# Shaping a helical minibinder against a DsbA-like protein

The target, a DsbA-like thioredoxin domain protein from Candidatus Dojkabacteria: MFCSLPVLCLQQVIKKDSGPAPTLPILLEEFSDFQCPACGAYFGLIEEVLDEYGSDIEFVYKHFPLRTIHPNAFAAAIASEAAREQGKFMEYAEELFANQRNLGDETYVAIAAKLELDIDKFESDRKSPDIIARVNADIADGNSRGVNATPTFYIEGKKVNFGTSDPALKLRELLDEQIRKAKEAVSYTDSITPTEVDQLGEEESVEDNQ

The starting binder: RRRRYFTSPQLAEWIALMNRYQKFQQKLHELDRDGDGDGDEEKELLARLDRLWDRFMDFMDEYRR

The binder lays two helices over the target's Cys36, Pro37 and Ala38 and the helix that continues through Glu48. Target loops surround this patch, carrying Leu66 to His70, Gln100 and Arg101, Asn148 to Pro151, and Gly163 to Asp166. Every structure and binding verdict here comes from computation, not experiment. Each design modifies the best one so far, called the incumbent.

## Contacts with the target's loops

Problem: Binder Arg33 grazes target Asn143, and binder Glu42 grazes target Thr68. What does R33F/E42N do?

Solution: Predicted binding is weaker. Neither new residue finds a steady partner, and binder Leu28 leaves Thr68. The original contacts are too faint to explain this well.

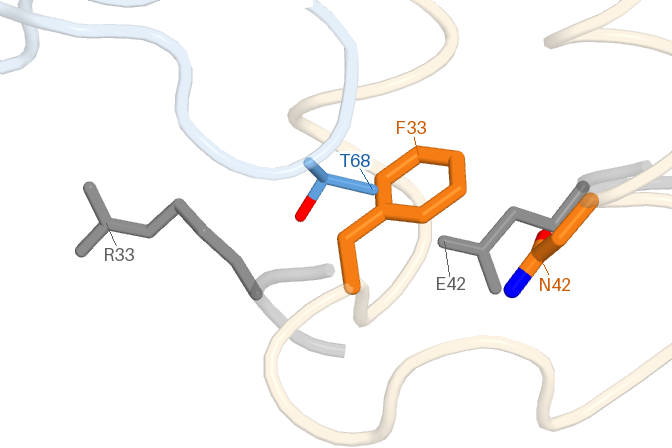
R33F/E42N near target Thr68, with old side chains gray, new ones orange and target residues blue. Dashes in these pictures mark polar contacts in a single prediction; only those that persist from model to model count as bonds in the text.

Problem: Binder Gln26 rests on target Asn148 and Ala149, while binder Asp61 forms a salt bridge with target Arg101. How does Q26E/D61V fare?

Solution: It comes out behind in the prediction. Glu26 keeps only Asn148, and Val61 has no lasting contact. Losing the charge pair is a plausible cause, though either replacement could contribute.

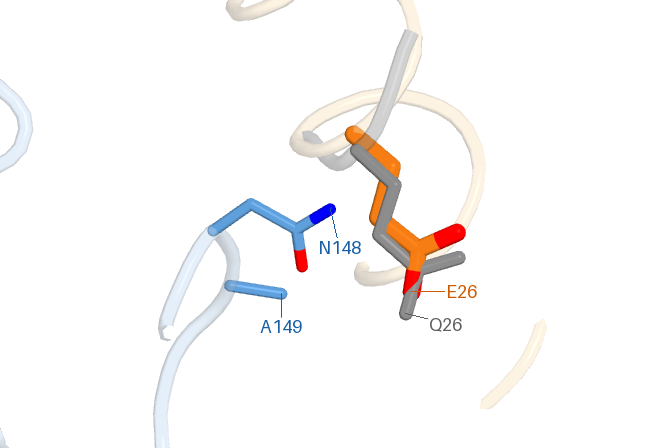
Q26E beside target Asn148 and Ala149.

Problem: Binder Leu11 touches target Asp166. Binder Gln22 lies against target Ala149 and Thr150, hydrogen-bonding to the backbone of Thr150 and Pro151. What follows from L11F/Q22T?

Solution: The pair is predicted to destabilize the complex. Phe11 adds target Pro167, but Thr22 only brushes Ala149, and binder Ile15 and Asn19 lose contacts. Threonine is probably too short to reach the backbone groups that glutamine engages.

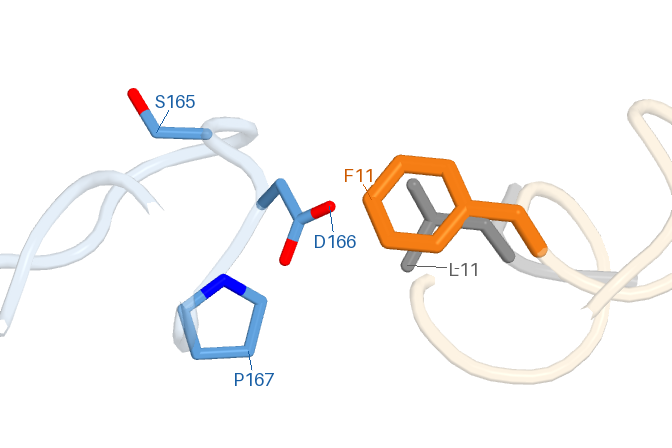
L11F beside target Ser165, Asp166 and Pro167.

Problem: Binder His29 leans on target Asn148. What about H29N?

Solution: This design is predicted to bind more weakly. Asn29 still touches Asn148, so the contacts offer no clear explanation; perhaps the ring covers it better.

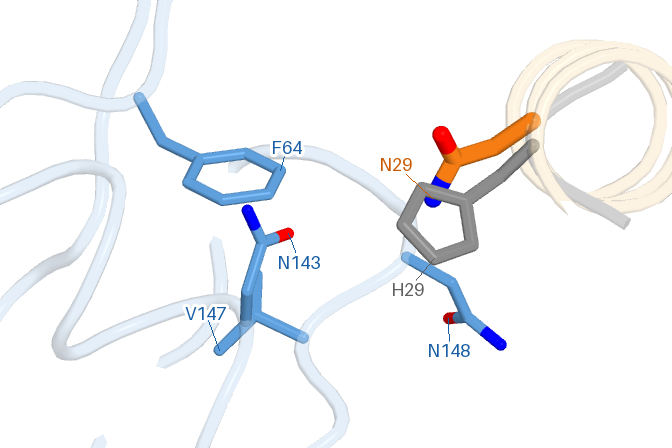
H29N with target Asn143, Val147 and Asn148.

## Around Arg101 and Pro37

Problem: Binder Asp58 also makes a salt bridge with target Arg101. What happens with D58M?

Solution: Predicted binding weakens. Met58 holds no steady contact, and binder Trp53 loses its hydrogen bond to the backbone of target Gln35. A neutral side chain presumably cannot replace the attraction to arginine.

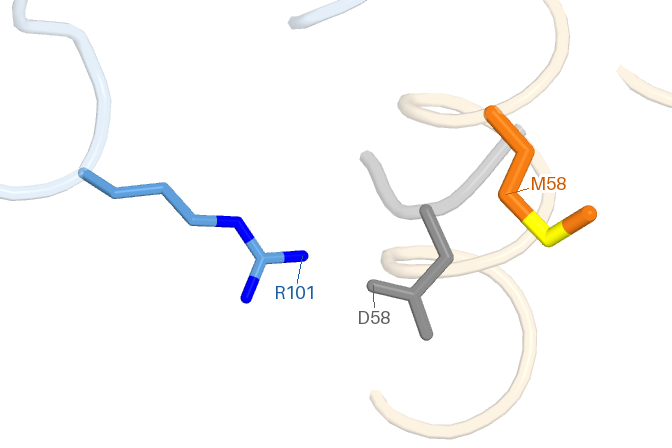
D58M beside target Arg101.

Problem: Binder Tyr21 sits against target Pro37 and His70 and hydrogen-bonds to the latter. Binder Arg64 skims target Gly40, Phe97 and Gln100. Where does Y21V/R64V land?

Solution: Far behind in the prediction. Neither valine keeps a contact, the binder shifts, and its Asn19 and Gln22 each lose a hydrogen bond. Removing tyrosine's ring and hydroxyl is the likelier cause, although it is not tested alone.

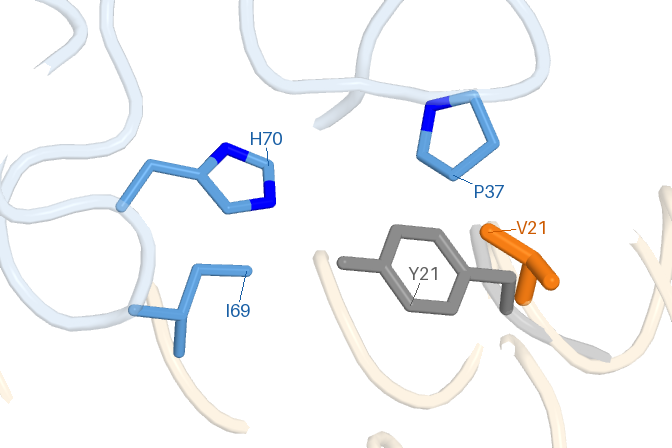
Y21V with target Pro37, Ile69 and His70.

Problem: The incumbent still pairs its Asp58 with target Arg101. How does D58L compare?

Solution: It is predicted to destabilize the complex. Leu58 has no steady partner, and a new bridge from binder Asp54 to Arg101 does not make up the deficit. Both hydrophobic replacements thus suggest that the charge at 58 matters.

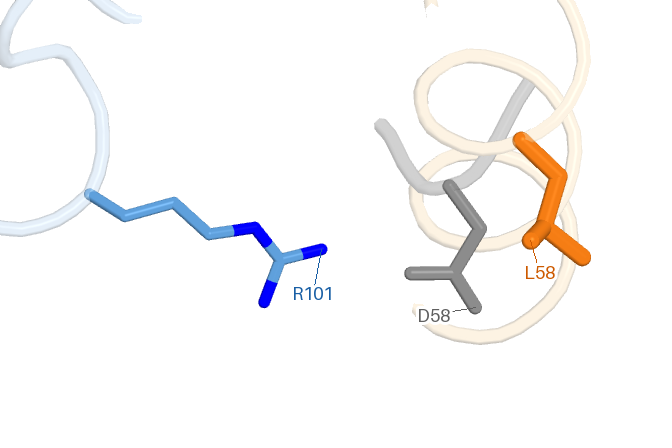
D58L beside target Arg101.

Problem: Binder Leu49 touches target Ile69. Binder Trp53 contacts target Pro37 and Arg101 and hydrogen-bonds to the Gln35 backbone. What does L49I/W53M bring?

Solution: Predicted binding is weaker. Ile49 retains Ile69, while Met53 touches Pro37 and target His70 but gives up Gln35 and Arg101. The missing indole, both a broad surface and a hydrogen-bond donor, may be responsible.

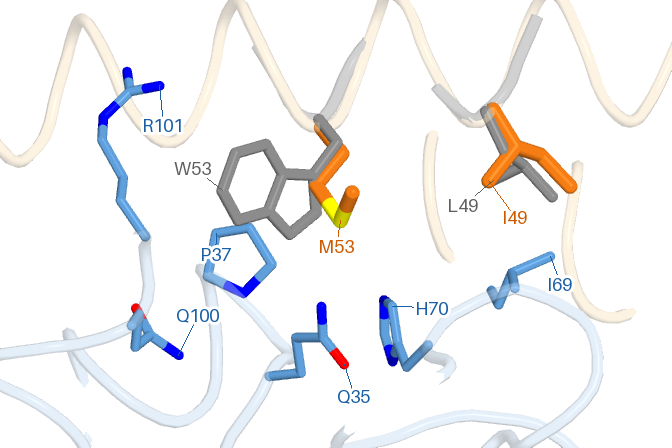
L49I/W53M with target Gln35, Pro37, Ile69, His70 and Arg101.

## The target's helix and its flanking loops

Problem: Binder Arg4, in the N-terminal loop, forms a salt bridge with target Glu48. Binder Gln26 touches target Asn148 and Ala149. What is the effect of R4N/Q26R?

Solution: Predicted binding is stronger, and this becomes the incumbent. Asn4 has no steady contact here, Arg26 touches only Asn148, and binder Tyr21 gains target Cys36. These changes do not readily explain the gain, and neither replacement can be credited alone.

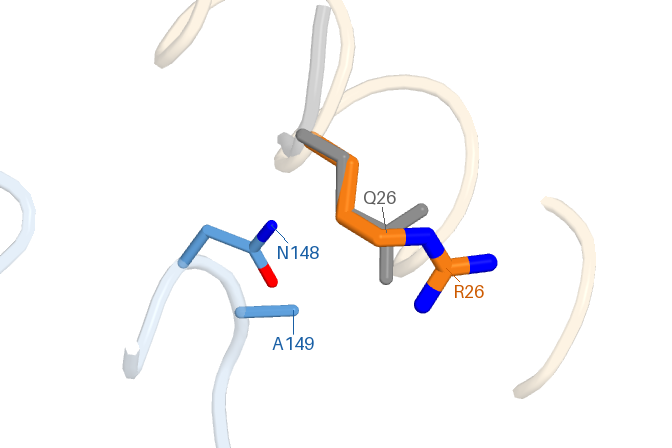
Q26R beside target Asn148 and Ala149.

Problem: Binder Phe56 covers target Pro37 and Ala38. What does F56L do?

Solution: It is predicted to bind more tightly and is carried forward. Leu56 touches only Pro37, which binder Met60 now reaches too, while Tyr21 lets go of target Cys36. The smaller side chain may let the second helix settle around the proline.

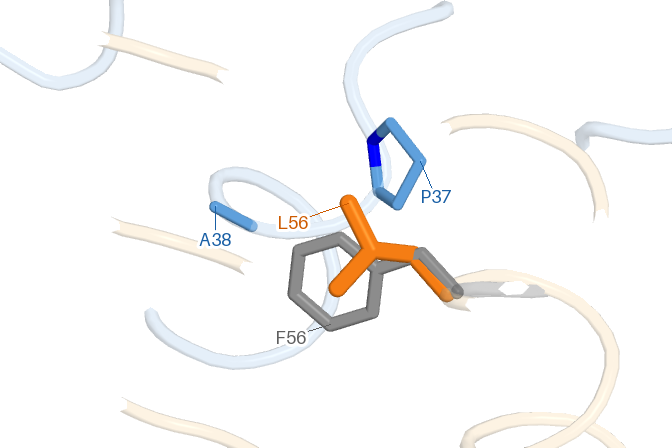
F56L with target Pro37 and Ala38.

Problem: Binder Leu11 meets target Asp166, and binder Trp53 spans target Gln35, Pro37 and Arg101. What results from L11G/W53F?

Solution: The design comes out behind in the prediction. Gly11 touches nothing steadily, and Phe53 keeps only Pro37. Phenylalanine lacks the indole's hydrogen-bond donor and glycine tends to loosen helices, so either could be the cause.

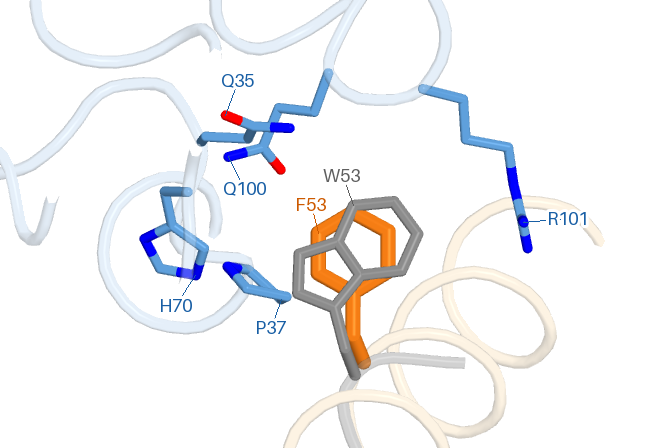
W53F with target Gln35, Pro37 and Arg101.

Problem: Binder Gln22 hydrogen-bonds to the backbone of target Thr150 and Pro151, and binder Leu56 rests on target Pro37. How does Q22K/L56F fare?

Solution: Predicted binding is far weaker. Lys22 keeps the Pro151 bond but loses Thr150, and Phe56 regains target Ala38. Restoring phenylalanine undoes an earlier gain, and lysine probably adds to the cost because, unlike an amide, it cannot both donate and accept hydrogen bonds.

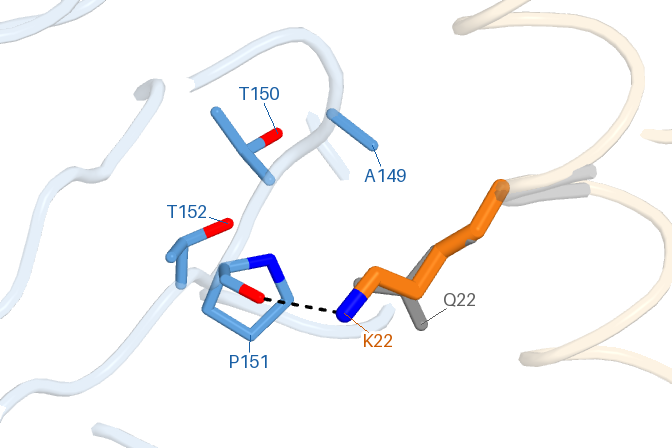
Q22K with target Ala149, Thr150 and Pro151.

Problem: In the incumbent, binder Phe6 lies on target Ala41, Tyr42 and Pro167, and binder Asp54 grazes target Arg101. What about F6Y/D54Y?

Solution: Predicted binding is about the same, so the incumbent stays. Tyr6 loses those contacts, Tyr54 barely reaches Arg101, and the backbone of binder Met57 hydrogen-bonds to that arginine. The effects may cancel, or the loop's contacts may count for little.

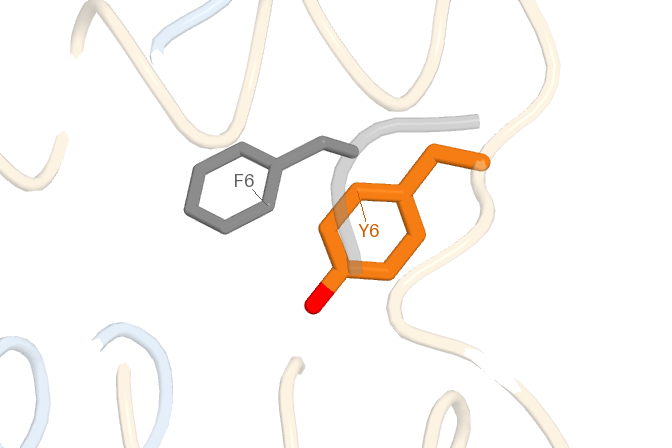
F6Y, with no target residue close enough to be drawn.

Problem: Binder Asp54 skims target Arg101, and binder Leu56 touches target Pro37. What does D54V/L56Y change?

Solution: The pair is predicted to destabilize the complex. Val54 stays marginal, while Tyr56 adds target Ala38 and binder Met60 loses Pro37. This echoes Phe56, suggesting that a ring crowds the spot, though Val54 may share the cost.

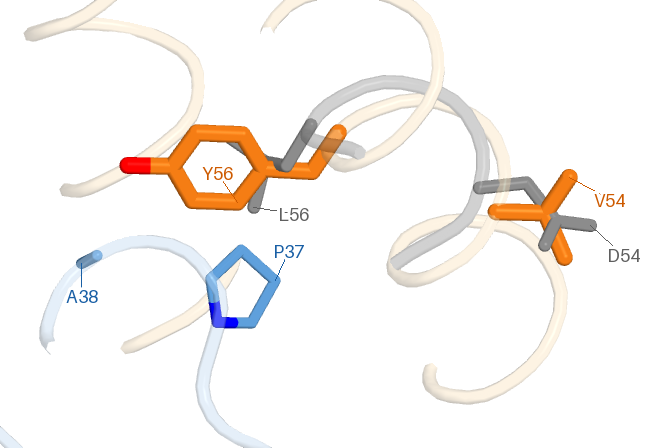
D54V/L56Y with target Pro37 and Ala38.

Problem: Binder Met18 contacts target Ala38 and Tyr42, and binder Leu46 brushes target Thr68 and Ile69. Where does M18I/L46I land?

Solution: It comes out ahead in the prediction and becomes the incumbent. Ile18 keeps only Ala38, while Ile46 settles against Ile69. Firmer hydrophobic contact at 46 or a less flexible side chain at 18 could account for it.

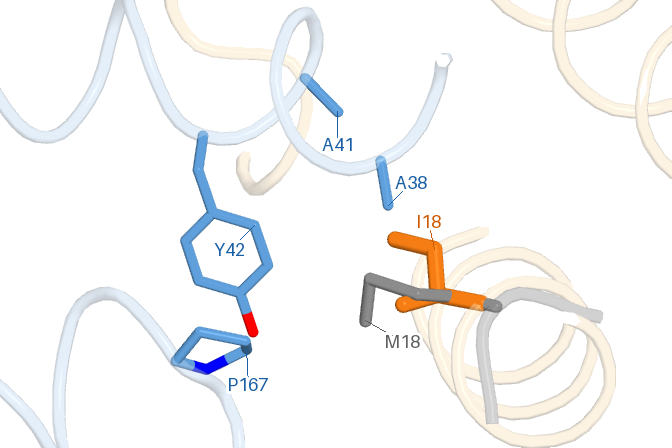
M18I with target Ala38, Ala41, Tyr42 and Pro167.

Problem: Binder Asn4 now hydrogen-bonds to target Glu48. Binder Gln25 touches target Leu66 and Ala149 and bonds to the Thr150 backbone. What follows from N4R/Q25E?

Solution: The design is predicted to bind much more weakly. Arg4 finds no steady partner, and binder Tyr5 and Phe6 slip off target Ala41. Glu25 keeps glutamine's contacts but may pay for burying a charge; the dislodged loop could also be responsible.

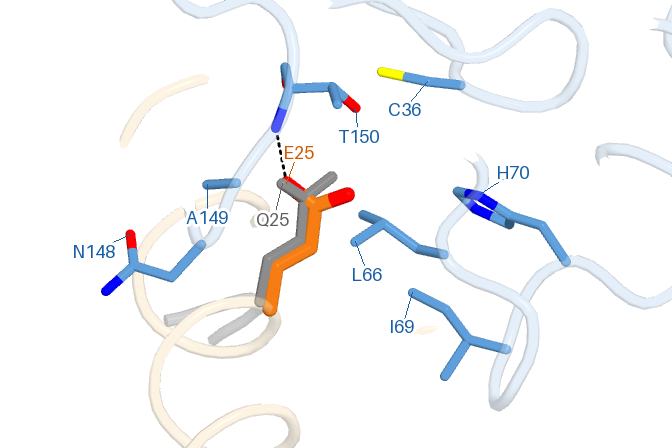
Q25E with target Leu66, Ala149 and Thr150.

## What the target wants

The best design carries R4N/M18I/Q26R/L46I/F56L and finishes far ahead of the start in the prediction, with a confidently modelled interface.

Its sequence: RRRNYFTSPQLAEWIALINRYQKFQRKLHELDRDGDGDGDEEKELIARLDRLWDRLMDFMDEYRR

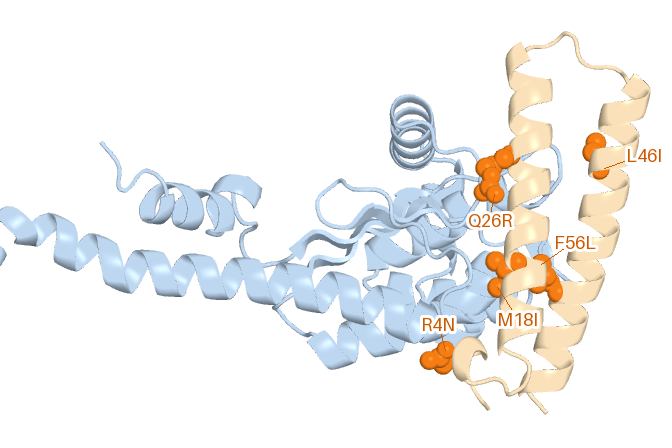
The final complex, with the target pale blue, the binder pale orange and side chains that differ from the start as orange spheres.

On the binder's first helix, the predictions favor Tyr21 against target Pro37 and His70, neutral glutamines at 22 and 25 for the backbone around target Thr150, and histidine over asparagine at 29. On the second, they favor Trp53 reaching target Gln35, leucine at 56 against Pro37, and aspartates at 58 and 61 facing target Arg101. Asn4 with Arg26, and Ile18 with Ile46, are supported as pairs.

The predictions argue against rings at binder position 56, hydrophobic residues at 58, smaller side chains at 21 or 53, and shortening or charging the two glutamines. Only the preferences at 29, 56 and 58 rest on single replacements; the others are inferred from paired ones.